# Antibody mutations against PurS

The target is phosphoribosylformylglycinamidine synthase subunit PurS, from the Terrabacteria group.

Target sequence: MAKVVVDVMPKAEILDPQGQAVAGALARLGVDGVGDVRQGKHFELEVDDSVDDETLQRVAATLLANPVIEDWVVTRA

Starting Fv, numbered sequentially along each chain: VH: EVQLVESGGGLVKPGGSLKLSCAASGFTFSSYYMSWVRQSPEKRLEWVAEVNKDGSKKYYPDTLTGRFTISRDNAKNTLYLEMTSLRSEDTAMYYCASSERGRSYWGQGTLVTVSA VL: DIVMTQSPSSLAVSVGEKVTMSCRSSQSLLLEDYGENALAWFQQKPGQSPKMLIYWASTRHSGVPDRFTGSGSGTDFTLTISSVQAEDLAVYYCKQFYSWYTFGGGTKLEIK

A model of the two together, with the target as the first chain:
């Protein structure tokens, strides 16, 4: 078994409504100096050593991320 | 200011090949997904291809039969579309576009005409 | 594929009039994780390339005048121009980005 990390973020060009909600809440709390906020997803997977990079990319693209609006990075720990 | 300039269009016979280019300037090209969109003579818009930031992930509509290949050269700030086995229905204005950037940028287009 | 249907195909109005045009998708465009509808509106003026007006169904793109309003959810969406100006002469397209990309057939706006 090996540890794999998949980090998912909205594409840079996509307005992130979750991050904007956080930014609004910071303003209401009186927190100054925070600009853009971007929210993502972090997945930690334990995988059989036989699972190749192409399979991990397919898992990320079909189940963990929305490839139309999100970008992802797969990292083997 | 952001500019996208397409080139490489022209007249080609059915079954032929053509490679389009799009020169990008005014932004950090390598930070954004890029795409091609075409517009038929009937003014219908159709997404043709998309490529991620480093060129490693490429996406196409199921309706295209693998005849088109998108690629990018980030050192030259240039996007490409290689088209093969061209058909008359591929006749269109081909636009280079920044994919979903907070400001949507499209080039002026390059015309591809496929005719015997 | 998700089919996008726009109506009417064309319309003509006088400057200052309110215009409403429709876009319907063959399935819901609501992205549950985002709580937003994956729909955008584009404007294409004569001789120009398309430019985005609205994304997430109702959010105006930077620099778009307040007279442009996007509304609707699920399968039914509307673009409204509250007081049409001469420079609004264009074809208007909707685009879904729920499952890759599909454009509607367009609504041509003419100024009388």
């Amino acid at each position: 078994m090996a540890k794999v990390v998949v980090d998912v973020m909205p594409k840079a060009e996509i307005l992130d409504p979750q991050g904007q909600a956080v930014a609004g809440a910071l303003a209401r709390l009186g927190v100054d100096g925070v600009g853009d906020v971007r929210q993502g997803k972090h997945f930690e997977l334990e995988v059989d050593d036989s699972v190749d990079d192409e399979t991990l990319q397919r898992v990320a693209a079909t189940l963990l991320a929305n490839p139309v609006i999100e970008d992802w990075v797969v990292t083997r720990a | 200011e952001v500019q996208l300039v397409e080139s490489g269009g022209g007249l080609v016979k059915p079954g032929g090949s053509l490679k389009l280019s799009c020169a990008a300037s005014g932004f950090t090209f390598s930070s954004y997904y890029m795409s091609w969109v075409r517009q038929s003579p009937e003014k219908r818009l159709e997404w043709v291809a998309e490529v991620n930031k480093d060129g490693s992930k490429k996406y196409y509509p199921d309706t295209l039969t693998g005849r088109f290949t998108i690629s990018r050269d980030n050192a030259k700030n240039t996007l490409y579309l290689e088209m093969t086995s061209l058909r008359s229905e591929d006749t269109a204005m081909y636009y280079c576009a920044s994919s979903e950037r907070g400001r949507s940028y499209w080039g002026q287009g390059t015309l591809v005409t496929v005719s015997a | 594929d998700i089919v996008m249907t726009q109506s009417p195909s064309s319309l003509a109005v006088s400057v200052g009039e309110k215009v409403t045009m429709s876009c319907r998708s063959s399935q819901s465009l609501l992205l549950e994780d985002y709580g937003e509808n994956a729909l955008a509106w584009f404007q294409q003026k004569p001789g120009q390339s398309p430019k985005m007006l609205i994304y997430w169904a109702s959010t105006r793109h930077s620099g778009v005048p307040d007279r442009f309003t996007g509304s609707g959810s699920g399968t039914d969406f509307t673009l409204t121009i509250s007081s049409v100006q001469a420079e609004d002469l264009a074809v208007y397209y909707c685009k879904q980005f729920y499952s890759w990309y599909t454009f509607g057939g367009g609504t041509k706006l003419e100024i009388k």

All structures and outcomes here are computed predictions, not experimental measurements.

## Heavy Y59R

Applied to the starting design, heavy Y59R is predicted to disfavor binding. The CDR-H2 tyrosine only grazes target W72, yet with arginine there the complex has no reliable pose. The ring may matter more than its light contact suggests.

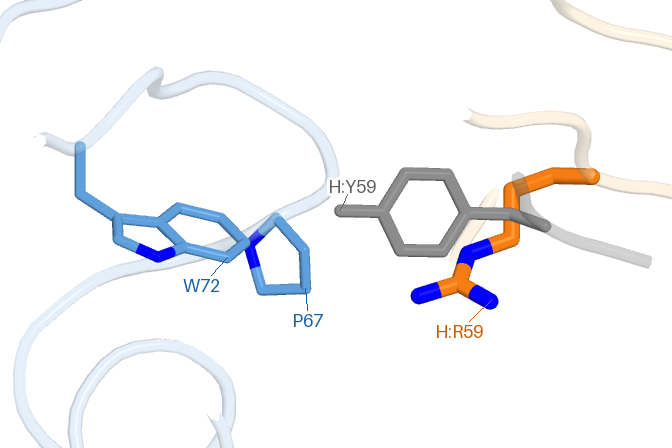
Heavy Y59R near target P67 and W72, with the old side chain gray, the new one orange and target residues blue. Only one of the repeated predictions is pictured each time, with dashes for its possible hydrogen bonds; some don't hold up in repeat predictions, and the text doesn't count them.

## Light D33Y

In this model, light D33Y appears to leave the antibody worse at binding. The CDR-L1 aspartate makes a backbone hydrogen bond with target Q18, whereas the tyrosine variant cannot be placed with confidence. A bulky ring may suit this polar spot poorly.

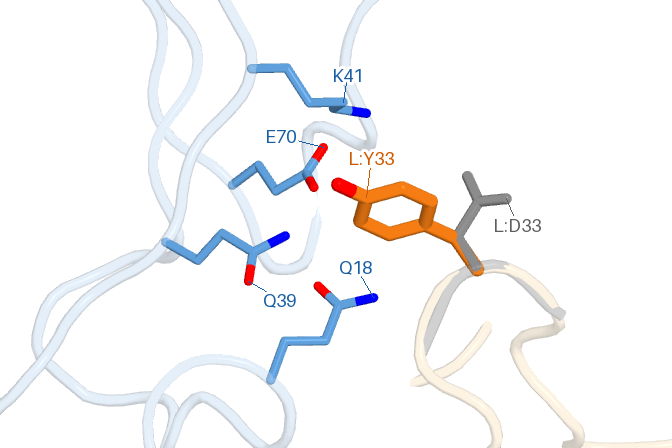
Light D33Y near target Q18, Q39, K41 and E70.

## Heavy S99E + heavy R101N + light W100P

This variant's predicted binding falls far below that of the working design, still the starting sequence. Originally, in CDR-H3, S99 brushes target K11 and E13 and R101 packs against E13, while W100 in CDR-L3 covers target P67 and V68. No dependable pose remains. Losing the tryptophan's broad nonpolar face is a plausible cause, but the three effects cannot be separated.

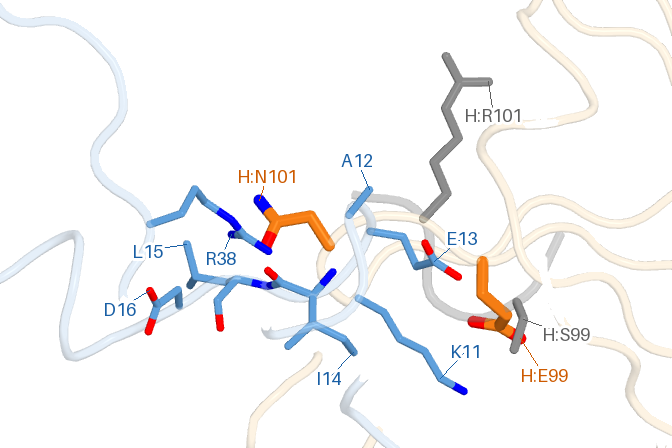
Heavy S99E and R101N laid onto the earlier pose, near target K11, A12 and E13.

## Heavy S31E

With heavy S31E, the complex is predicted to form about as readily as before. Serine and glutamate alike barely reach target A12 from CDR-H1. Elsewhere, light Y55 gains packing on target I14, and heavy Y32 loses it on target E13. The mutation is not kept.

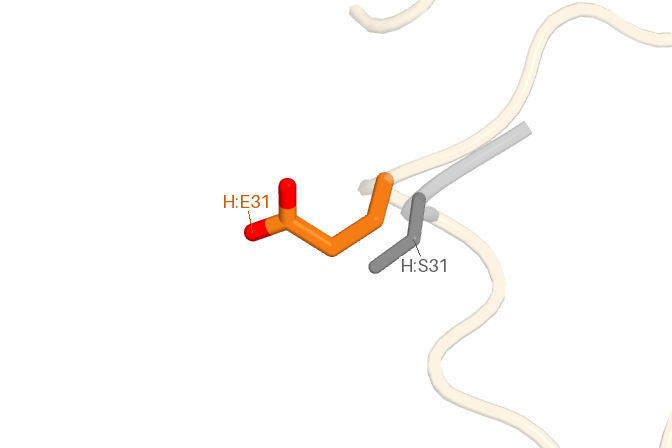
Heavy S31E, with no target residue close enough to draw.

## Heavy Y59L

Applied to the working design, heavy Y59L disfavors predicted binding. Leucine, like arginine, leaves no trustworthy pose. Since both a charged and an aliphatic replacement fare worse, the tyrosine's shape beside target W72 may be what counts.

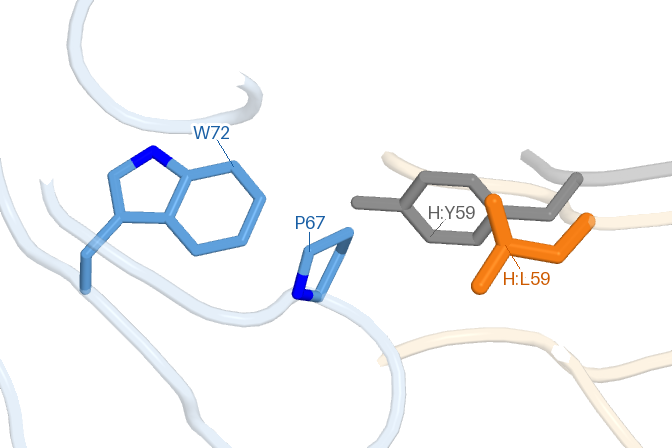
Heavy Y59L near target P67 and W72.

## Heavy S31F

In this model, heavy S31F leaves the antibody no better or worse at binding. Phenylalanine also just skims target A12, and heavy Y32 again loses its packing on target E13. Position 31 seems too peripheral for charge or bulk to matter, and serine stays.

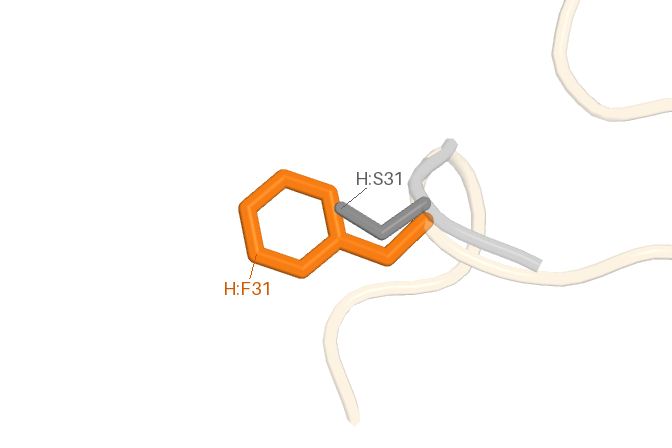
Heavy S31F, with no target residue close enough to draw.

## Light Y55M

The light Y55M variant outperforms the working design in predicted binding. This framework tyrosine packs on target L15, while methionine reaches both I14 and L15. A flexible nonpolar chain probably fits these aliphatic residues better than a rigid ring.

Elsewhere, light H61 gains packing on target L15, and heavy K57 a hydrogen bond to target Q57. Heavy Y32 loses its packing on target E13, and heavy E50 comes near that like-charged residue. Y55M joins the working design.

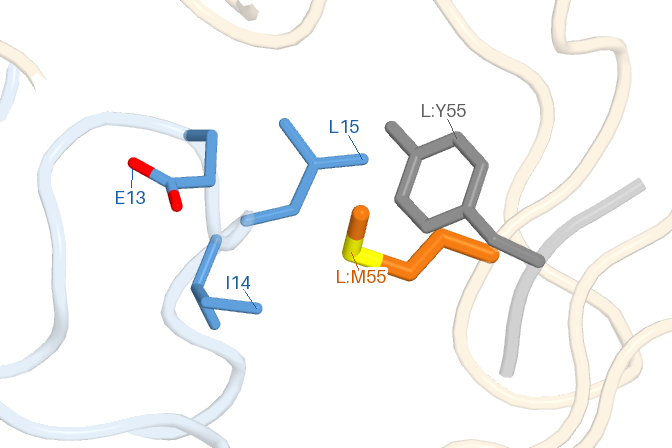
Light Y55M near target E13, I14 and L15.

## Light L31G + light Y34I + light E36K

With these three CDR-L1 mutations, the complex is predicted to form far less readily, and its pose is uncertain. In the working design, L31 brushes target N66 and I69, and E36 packs on target P17. Y34 lies against target P17, I69 and E70, hydrogen bonding to E70. Isoleucine offers neither ring nor hydroxyl, which could explain the loss, though the added glycine and the charge reversal may contribute.

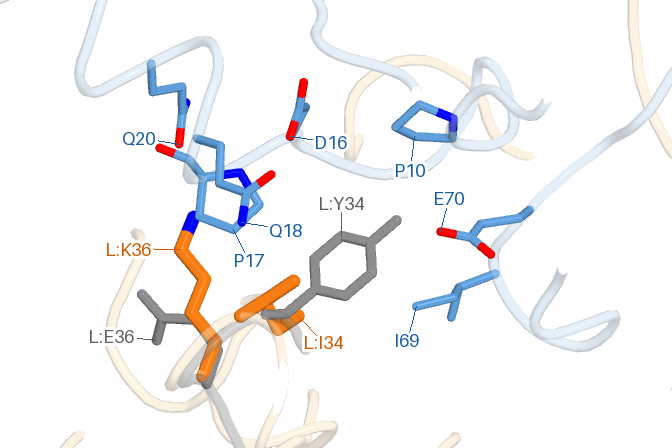
Light Y34I and E36K laid onto the earlier pose, near target P17, I69 and E70.

## Heavy R101N

Applied alone to the working design, heavy R101N is predicted to be binding-neutral. Arginine now only grazes target A12, and asparagine makes no lasting contact. This suggests that the earlier triple mutant suffers mainly from its other changes, although the background differs. Arginine stays.

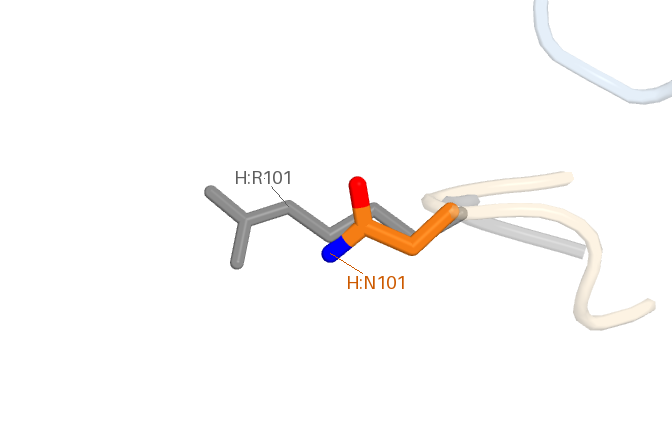
Heavy R101N, with no target residue close enough to draw.

## Heavy Y33R + light L31Q + light T59N

In this model, these mutations appear to leave the antibody worse at binding. Heavy Y33 in CDR-H1 packs on target K11 and D71 and hydrogen bonds to D71. Arginine forms a salt bridge with D71 but puts positive charge against K11, and the salt bridge from heavy K53 to D71 disappears. A neutral ring may better suit a site carrying both charges.

Light Q31 barely meets target N66 and I69, just like leucine. In CDR-L2, N59 packs on target L15, which threonine only brushes, while light W56 loses packing on target P17. No single mutation can be blamed.

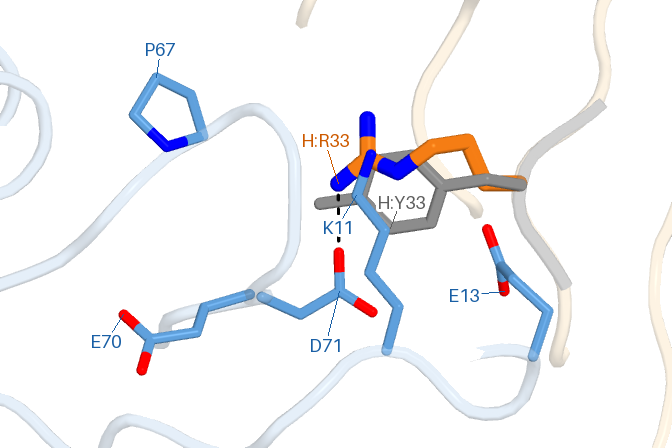
Heavy Y33R near target K11, E13 and D71.

## Heavy Y32H

The heavy Y32H variant's predicted binding surpasses that of the working design. Tyrosine packs on target A12 from CDR-H1, and the smaller histidine touches it only lightly, so the contacts do not explain the gain. Y32H is carried forward alongside light Y55M.

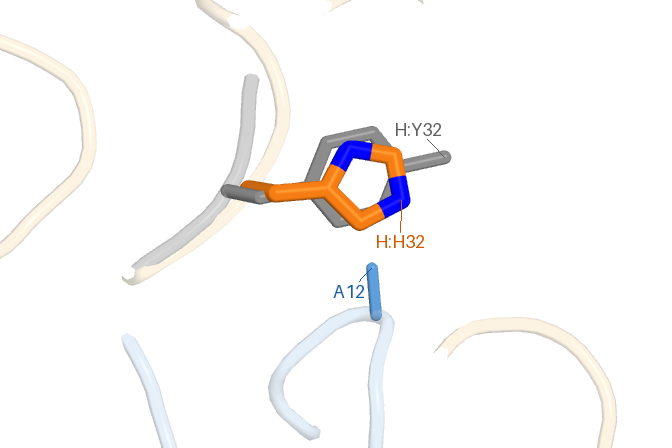
Heavy Y32H near target A12.

## Light Y101W

With light Y101W, the modelled complex forms less readily. The CDR-L3 tyrosine packs on target V68 and hydrogen bonds to its backbone. Tryptophan loses the bond and hardly touches V68, suggesting that a larger ring cannot replace a well-placed hydroxyl.

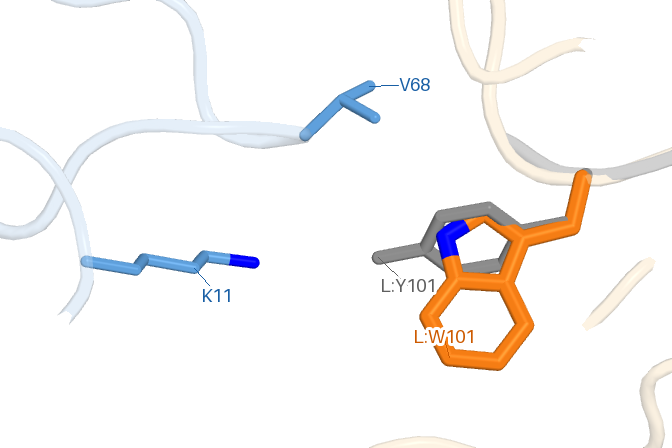
Light Y101W near target K11 and V68.

## Heavy R101P

Applied to the working design, heavy R101P is predicted to disfavor binding strongly. Arginine lightly touches target A12, L15 and D36, whereas proline packs on target I14. Light H61 loses its packing on target L15, and light Y101 its hydrogen bond to target V68. Because asparagine is tolerated here, the likely problem is proline's constrained backbone, which lacks an amide hydrogen.

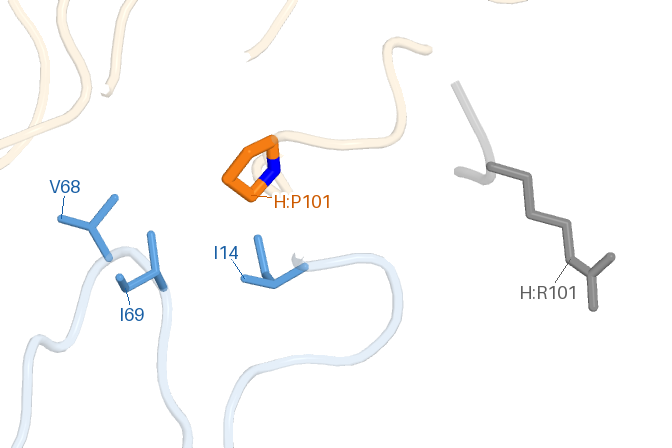
Heavy R101P near target I14, V68 and I69, with the old binder laid onto the new pose.

## Light A38G

In this model, light A38G makes no appreciable difference to binding. Neither residue at this CDR-L1 position keeps contact with the target, although light H61 loses its packing on target L15. Alanine stays.

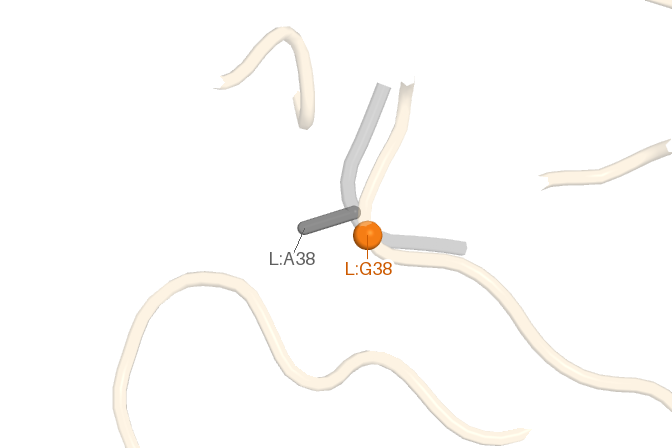
Light A38G, with no target residue close enough to draw.

## Heavy K57E

The heavy K57E variant parallels the working design in predicted binding. The CDR-H2 lysine hydrogen bonds to target Q57 and packs on target W72, and glutamate does neither. Light W56 and H61 also lose packing on target L15, and light Y101 its bond to target V68. New hydrogen bonds from heavy R101 and G102 to the backbone of target A12 and E13 may compensate. Lysine stays.

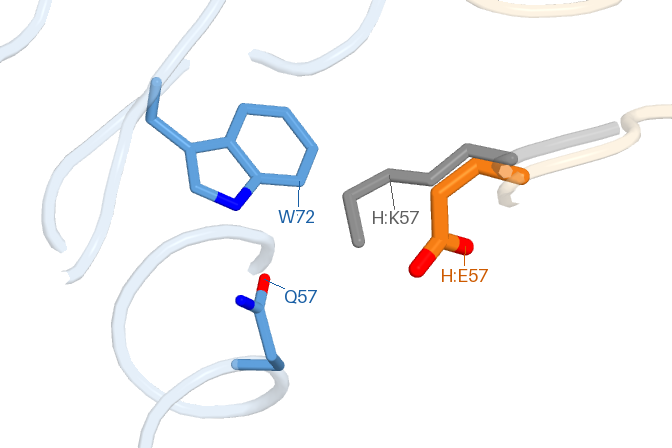
Heavy K57E near target Q57 and W72.

## Heavy M34I + heavy S99G + light Y98V

With these mutations, the complex is predicted to form far more readily, and all three are kept. Heavy position 34 in CDR-H1 has no lasting target contact before or after. Heavy 99 still brushes target A12 and E13, and light 98 in CDR-L3 still grazes target V68.

Heavy G102, however, gains a backbone-to-backbone hydrogen bond with target E13, while light W56 and H61 lose packing on target L15. Glycine may let CDR-H3 settle against the target loop, but no variant isolates any of the three.

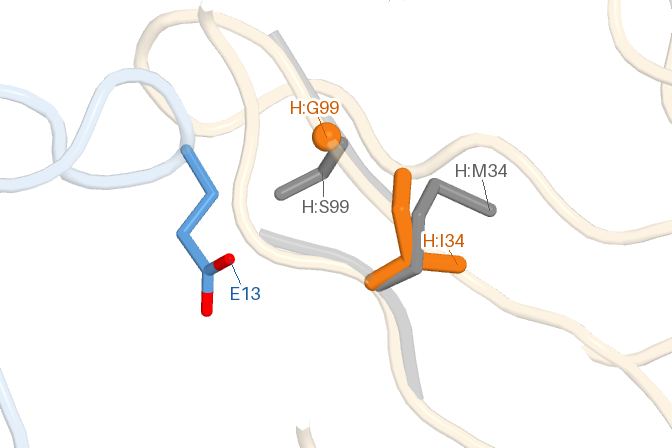
Heavy S99G and M34I near target E13.

## What the predictions favor against PurS

The best design combines heavy Y32H, M34I and S99G with light Y55M and Y98V. Its interface is confidently modelled, and its predicted binding is far better than at the start.

Final sequence: VH: EVQLVESGGGLVKPGGSLKLSCAASGFTFSSHYISWVRQSPEKRLEWVAEVNKDGSKKYYPDTLTGRFTISRDNAKNTLYLEMTSLRSEDTAMYYCASGERGRSYWGQGTLVTVSA VL: DIVMTQSPSSLAVSVGEKVTMSCRSSQSLLLEDYGENALAWFQQKPGQSPKMLIMWASTRHSGVPDRFTGSGSGTDFTLTISSVQAEDLAVYYCKQFVSWYTFGGGTKLEIK

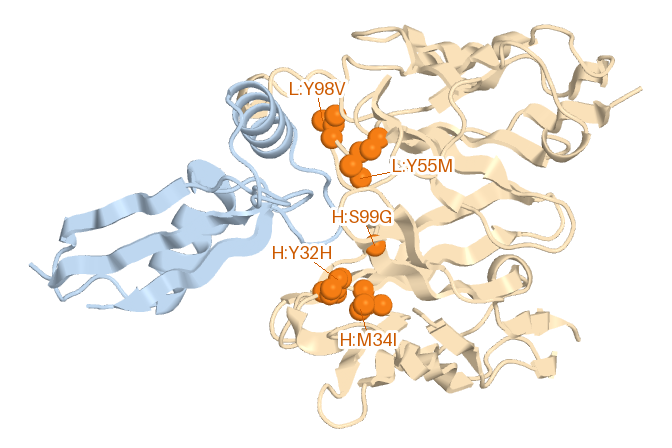
The final complex, with the target pale blue, the binder pale orange and the mutated side chains as orange spheres.

The predictions favor flexible, nonpolar methionine at light 55 against target I14 and L15, with light W56 packing on I14 and P17. Aromatics at light Y34, F97, W100 and Y101 cover target P67 through E70, with the tyrosines hydrogen bonding to E70 and the V68 backbone.

On the heavy chain, neutral Y33 spans target K11 and D71, which form salt bridges with heavy E50 and K53, respectively. Histidine is favored at heavy 32, beside target A12. The CDR-H3 backbone at R101 and G102 hydrogen bonds to target A12 and E13, and R101 also forms a salt bridge with target D36.

The predictions argue against proline at heavy 101, arginine or leucine at heavy 59, and tyrosine at light 33 or tryptophan at light 101. Replacing heavy Y33, light Y34 or light W100 also looks risky, though each is changed only in combination. The substitutions tried at heavy 31, heavy 57 and light 38 make little predicted difference.